Q: How can a small protein cover greasy side chains while also accommodating the lysines and arginines among them? That is the problem at this site on a helix-turn-helix domain-containing protein from Enterobacterales.

The target sequence is: MYSLTPTEEVQRFLSLLDSGQTPSAAAKQAGLNPHEAILVRKLARLPIQSHQQNIPEKVIALRSQKLTHKQIAQQLGISQSYVNLILCKHRKHSPGN

The starting design, a 72-residue minibinder, is: SPEAMELLRDNEEAMQMMGDWSDEEQVELMKSMMDSLEIFMANEEDPEILAEMEEMYNVLKADVEEKEAEMN

The predicted pose of the binder on its target:
């Protein structure tokens, strides 16, 4: 049986996220590649629920202000692909799209 | 299946997280997500979950094609 205690890199990554750094900056500074950073967030899920909660609501609000998908992504610091997914889901659940 | 729902959730979190990464790193991640979705979609029997996986797959595929076109 092995310990599930996070490594020093994992603890640095999570601390940097808590201090407000972006996921990319936190991962690079902690020494994690993209796949490792995603895995660490999954494994630490309980302490970091969805630290950027309200992203879907913010995307919808910014779209209602006529910002483009790219502008929304830039303003929120998320991928355009995630903006595209959120808006695709919103159009299916909102007949006024 | 519960595994497919977990995959969808994990992919959404990755998509949220990857925004500041390079185009090359994002394409690599998106292709990895698409590969996993293809495997799960081949075996998923719940039509609502299958539709959700197809929706995510199509968004990712379009975005990969767009980014690869810009990189070439």
């Amino acid at each position: 049986m092995y310990s599930l205690t996070p490594t020093e890199e994992v603890q640095r990554f999570l601390s940097l996220l808590d201090s407000g750094q972006t996921p990319s900056a936190a991962a690079k500074q902690a020494g994690l590649n993209p796949h490792e950073a995603i895995l660490v967030r999954k494994l630490a899920r309980l302490p970091i629920q969805s630290h950027q909660q309200n992203i879907p609501e913010k995307v919808i609000a910014l779209r209602s202000q006529k910002l483009t998908h790219k502008q929304i992504a830039q303003q929120l610091g998320i991928s355009q692909s995630y903006v595209n997914l959120i808006l695709c889901k919103h159009r299916k659940h909102s007949p006024g799209n | 299946s519960p595994e497919a729902m977990e995959l969808l959730r994990d992919n959404e979190e990755a998509m949220q997280m990857m925004g500041d990464w390079s185009d090359e790193e994002q394409v690599e991640l998106m292709k990895s997500m698409m590969d996993s979705l293809e495997i799960f979609m081949a075996n998923e029997e719940d039509p609502e979950i299958l539709a959700e996986m197809e929706e995510m797959y199509n968004v990712l595929k379009a975005d990969v094609e767009e980014k690869e076109a810009e990189m070439n």

How do the two meet?

A: Everything said here about structure and binding comes from computational prediction, not from laboratory measurement. In the binder's first helix, Glu6 and Asp10 form salt bridges with target Lys42, while Met15 lies against target Ser81, Tyr82 and Leu85. The following loop and second helix meet target Pro34, and the third helix runs along target Ser81 to Lys92. Each round alters the baseline, the best binder so far.

Q: What does tyrosine in place of Leu29 do?

A: It is predicted to be helpful, and it joins the baseline. This second-helix position trades contact with target His35 for Asn33 while staying on Pro34, where an aromatic face may suit the proline ring. Binder Asp20 also gains a hydrogen bond to target Ser24, and binder Glu52 a salt bridge with target Lys89.

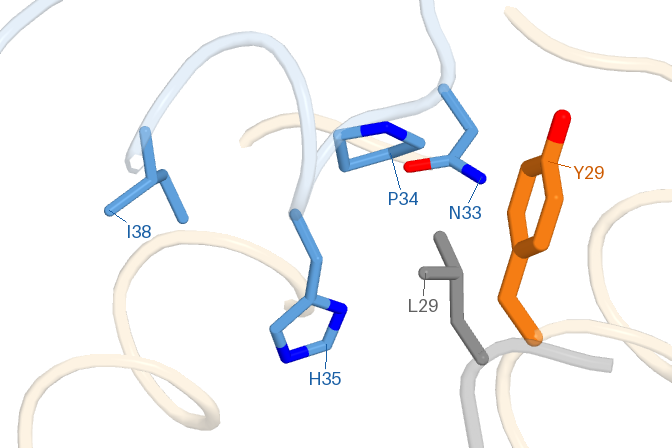
Tyrosine (orange) in place of Leu29 (gray), with target Asn33, Pro34, His35 and Ile38 in blue. Throughout, dashed lines are the polar contacts of just the one model drawn; the text goes by what most predictions agree on, which may be fewer bonds.

Q: What about leucine in place of Asn11, phenylalanine in place of Glu13 and histidine in place of Gln16?

A: Together they are predicted to be very harmful. The variant cannot be placed reliably on the target. Leucine cannot reproduce the hydrogen bond from Asn11 to target His35, nor phenylalanine the salt bridge from Glu13 to target Arg41, so lost polar pairing may contribute.

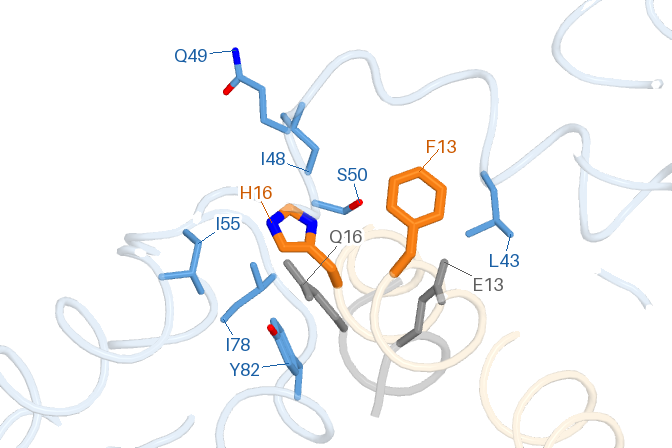
Histidine in place of Gln16 and phenylalanine in place of Glu13, with target Ile48, Ile78 and Tyr82.

Q: And tyrosine in place of Glu13, alone?

A: That is predicted to be harmful. The ring keeps contact with target Ile38 and reaches Ile48, but the salt bridge to Arg41 disappears. The added packing apparently fails to repay the lost charge pair.

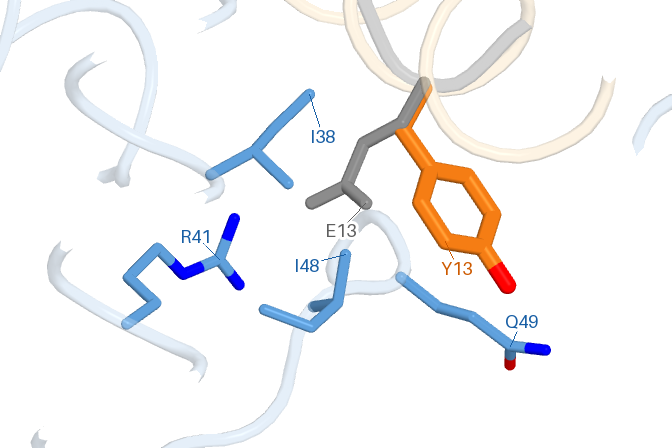
Tyrosine in place of Glu13, with target Ile38, Arg41 and Ile48.

Q: How do tyrosine in place of Met15, alanine in place of Met17 and glutamine in place of Glu55 fare?

A: They are predicted to be severely harmful, leaving no trustworthy binding arrangement. In the baseline, the methionines cover patches around target Tyr82 and Pro23, and Glu55 pairs with target Lys92. All three change at once, so the blame cannot be divided.

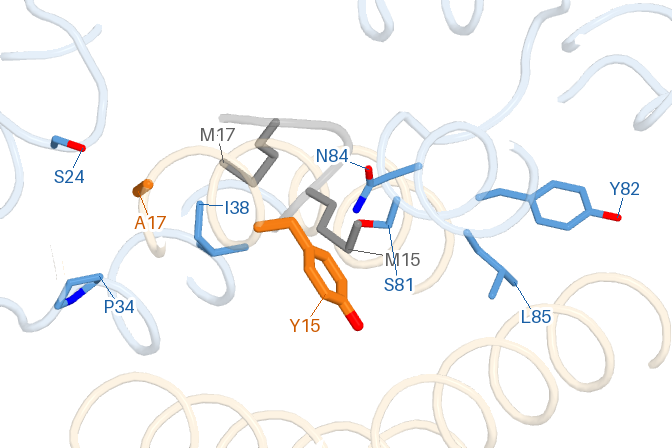
Tyrosine in place of Met15 and alanine in place of Met17, with target Ser24, Pro34, Tyr82 and Leu85.

Q: What comes of valine in place of Asp20, serine in place of Gln26 and phenylalanine in place of Glu55?

A: This round is predicted to be very harmful, and the binder's position becomes uncertain. Gln26 only grazes target Ser79 in the baseline, but Asp20 hydrogen-bonds to target Ser24 and Glu55 pairs with target Lys92. Removing two acids near a lysine-rich surface may be costly.

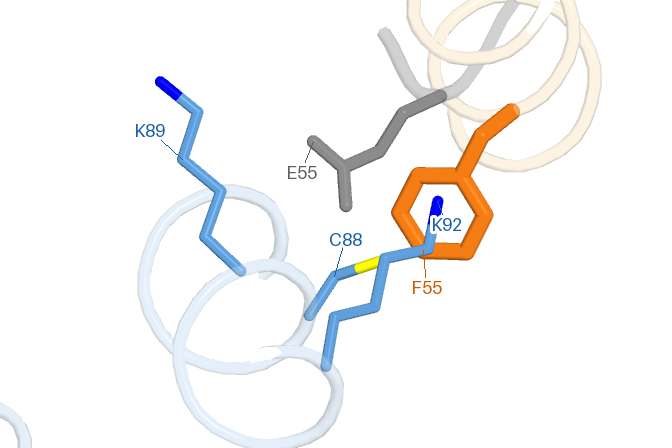
Phenylalanine in place of Glu55, overlaid on the earlier pose, with target Cys88, Lys89 and Lys92.

Q: What about leucine in place of Glu6?

A: Even alone, it is predicted to be highly harmful. Glutamate forms a salt bridge with target Lys42, whereas leucine finds no lasting partner. This suggests that the pair matters even with binder Asp10 available to the same lysine.

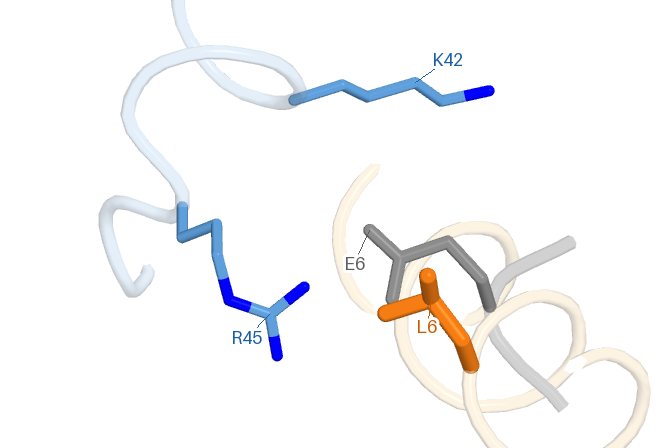
Leucine in place of Glu6, with target Lys42 and Arg45.

Q: And serine in place of Met17, lysine in place of Gly19 and isoleucine in place of Tyr29?

A: The combination is predicted to be very harmful, with no dependable placement. Baseline Met17 and Tyr29 both rest on target Pro34, which smaller side chains may cover poorly. The lysine also adds bulk and charge where glycine just brushes target Ser79.

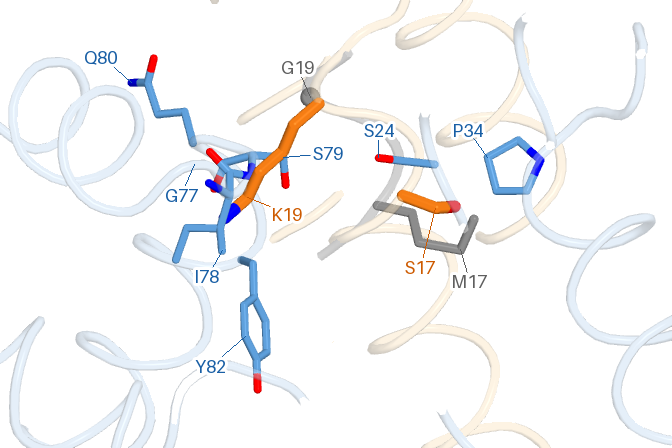
Serine in place of Met17 and lysine in place of Gly19, overlaid on the earlier pose, with target Ser24, Pro34 and Ser79.

Q: What happens with glutamine in place of Glu12, arginine in place of Ala14 and tyrosine in place of Trp21?

A: These are predicted to be strongly harmful, and the new contacts are too uncertain to read. Glutamine lacks the charge that pairs Glu12 with target Lys89, and arginine may crowd target His35, where alanine fits. The effect of the smaller ring near target Pro34 cannot be separated out.

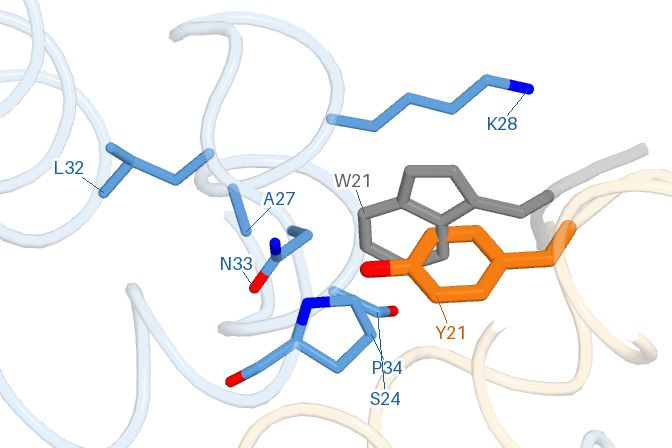
Tyrosine in place of Trp21, overlaid on the earlier pose, with target Ala27, Lys28 and Pro34.

Q: What does tryptophan in place of Glu13 do?

A: It is predicted to be harmful. Like tyrosine there, it touches target Ile38 and Ile48 but gives up the salt bridge to Arg41. Binder Asn11 also loses its hydrogen bond to target His35. Two single substitutions now suggest that this position prefers its acid to a ring.

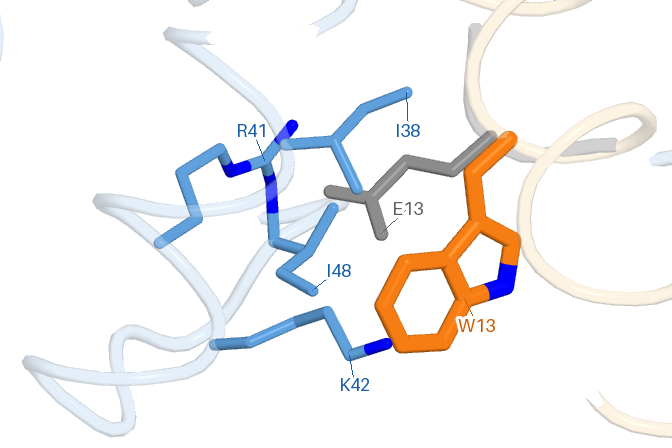
Tryptophan in place of Glu13, with target Ile38, Arg41 and Ile48.

Q: How about phenylalanine in place of Glu13, tyrosine in place of Trp21 and alanine in place of Tyr29?

A: That set is predicted to be very harmful. Tyr21 gains a hydrogen bond to the backbone of target Leu32, but Phe13 meets target Arg41 without pairing with its charge, and Ala29 no longer reaches target Asn33. Binder Asn11 and Met33 both lose target His35. The losses plausibly outweigh the gain.

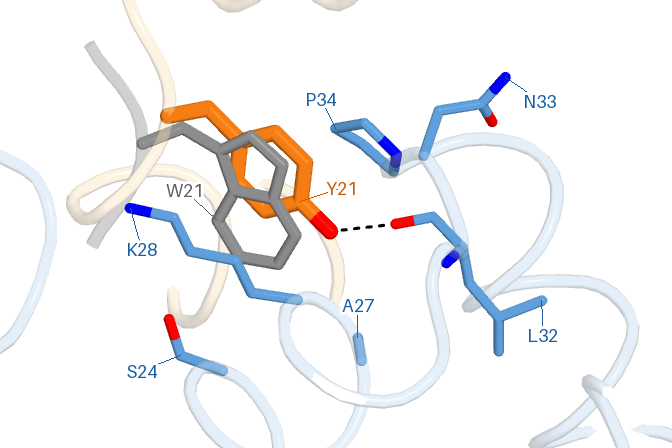
Tyrosine in place of Trp21, with target Leu32, Asn33 and Pro34.

Q: And methionine in place of Gln16, valine in place of Asp20 and tyrosine in place of Trp21?

A: This round is predicted to be helpful, and all three enter the baseline. Met16 keeps glutamine's contacts with target Ile78 and Tyr82 and adds Gln49 and Ser50. Val20 gives up the hydrogen bond to target Ser24 but lies against both Ser24 and Lys28. In the loop, Tyr21 loses tryptophan's contacts with target Ser24 and Ala27 but hydrogen-bonds to the backbone of Lys28 and Leu32. Broader packing and a better anchored loop may explain the gain. Still, Val20 and Tyr21 also occur in harmful combinations, and no substitution here can be credited alone.

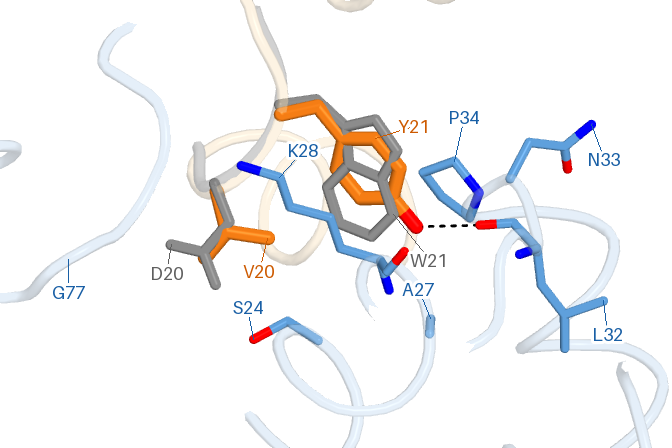
Tyrosine in place of Trp21 and valine in place of Asp20, with target Ser24, Lys28, Leu32 and Pro34.

Q: What follows from tyrosine in place of Glu13, aspartate in place of Val20 and glutamate in place of Phe40?

A: They are predicted to be severely harmful, and no reliable complex emerges. The substitutions remove the salt bridge to target Arg41 and valine's packing against target Lys28. Phe40 has no regular target contact, so a charge there might instead disturb the binder's own fold.

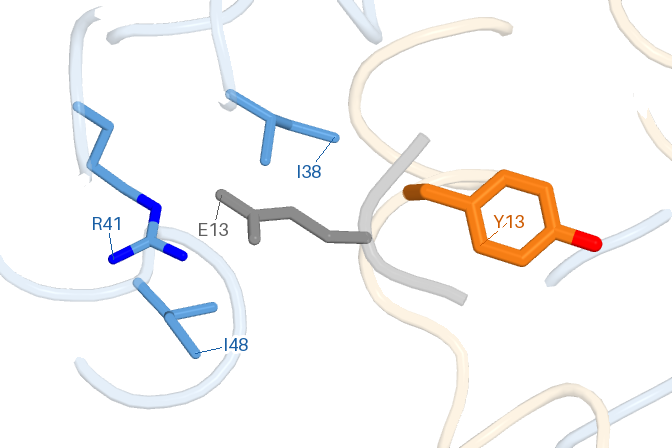
Tyrosine in place of Glu13, overlaid on the earlier pose, with target Ile38, Arg41 and Ile48.

Q: What about glutamate in place of Gln26?

A: It is predicted to be very harmful. This second-helix position loses its faint contact with target Ser79, and the binder shifts. Binder Met17 leaves target Pro23 and Ile38, and binder Met18 leaves target Ser79. Glutamine's own slight contact does not explain so large an effect.

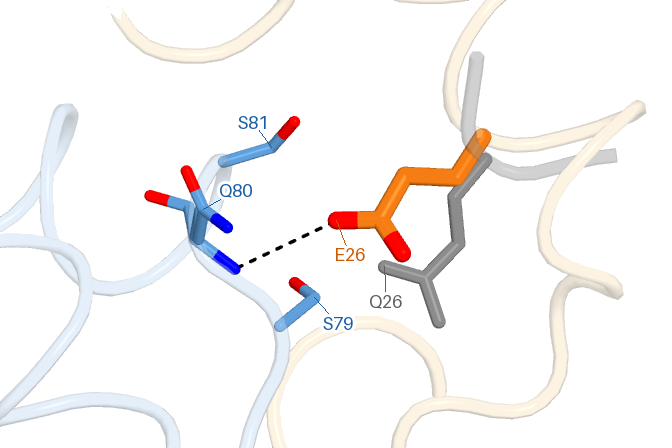
Glutamate in place of Gln26, with the old binder overlaid on the new pose beside target Ser79, Gln80 and Ser81.

Q: And phenylalanine in place of Glu13, isoleucine in place of Met33 and glutamate in place of Asp63?

A: The trio is predicted to be highly harmful, leaving the binding geometry unresolved. Besides the lost charge partner for target Arg41, branched isoleucine may fit target His35 less well than methionine. A longer acid may also misplace the hydrogen bonds from Asp63 to target Ser81 and Asn84.

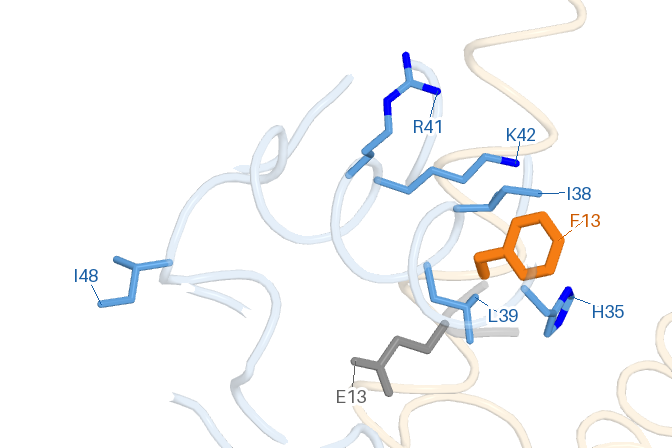
Phenylalanine in place of Glu13, with target Ile38, Arg41 and Ile48.

Q: How do alanine in place of Glu6, aspartate in place of Glu13 and threonine in place of Tyr21 fare?

A: They are predicted to be very harmful, with no credible docking position. Alanine cannot pair with target Lys42, aspartate may fall short of target Arg41, and threonine probably cannot reach the target backbone as tyrosine does.

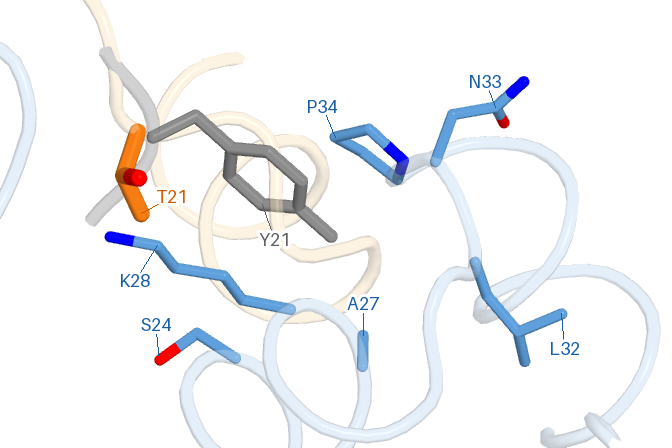
Threonine in place of Tyr21, overlaid on the earlier pose, with target Lys28, Leu32 and Pro34.

Q: What about alanine in place of Ser36, glutamate in place of Ala51 and isoleucine in place of Val59?

A: These are predicted to be helpful and are carried forward. In the third helix, Ile59 keeps valine's contacts with target Asn84 and Leu85 and extends to Cys88. Glu51 newly skims target Lys92, while position 36 has no consistent target contact either way. Binder Glu52 loses its salt bridge to target Lys89, and binder Met56 leaves target Leu85. Fuller packing at 59 or alanine's preference for helices may compensate, but neither is tested alone.

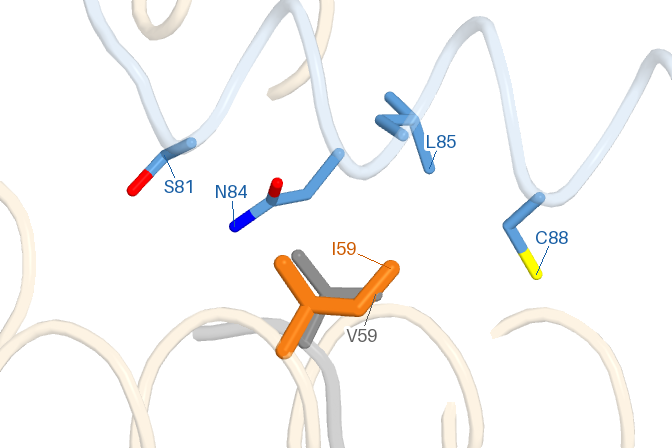
Isoleucine in place of Val59, with target Asn84, Leu85 and Cys88.

Q: Which design comes out best?

A: This latest baseline, which is predicted to bind far better than the start. It carries Met16, Val20, Tyr21, Tyr29, Ala36, Glu51 and Ile59.

Its sequence is: SPEAMELLRDNEEAMMMMGVYSDEEQVEYMKSMMDALEIFMANEEDPEILEEMEEMYNILKADVEEKEAEMN

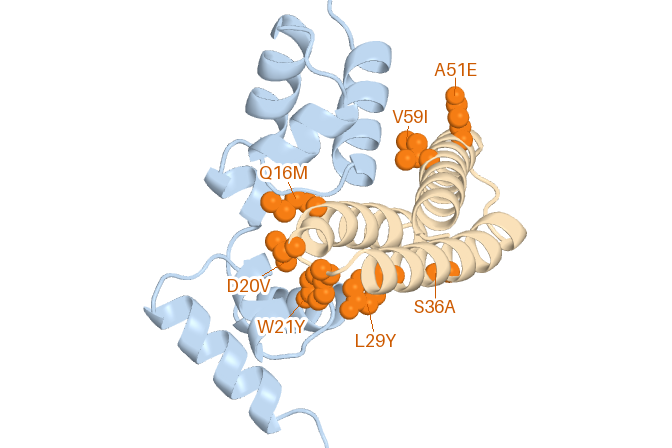
The whole final complex, with the target pale blue, the binder pale orange and side chains that differ from the start as orange spheres.

Q: What does this target want from a binder?

A: The predictions favor well-placed acids around nonpolar packing. Single substitutions give the clearest support for Glu6 opposite target Lys42, Glu13 opposite target Arg41, and Tyr29 on target Asn33 and Pro34.

Other preferences rest on grouped substitutions. The favored design has flexible methionines at binder positions 15 to 17, covering target Leu85, Tyr82, Ile78, Pro23 and Ile38. It sets Val20 against target Lys28, bonds Tyr21 to the target backbone and fits Ile59 against target Leu85 and Cys88. It also retains Glu12 and Glu55 for target Lys89 and Lys92, Asn11 for target His35, and Asp63 for target Ser81 and Asn84.

The predictions disfavor aromatic rings at binder position 13, removing the acid at 6, and shrinking several contacting side chains together. They also disfavor glutamate at 26, so negative charge seems most useful where it faces a positive partner.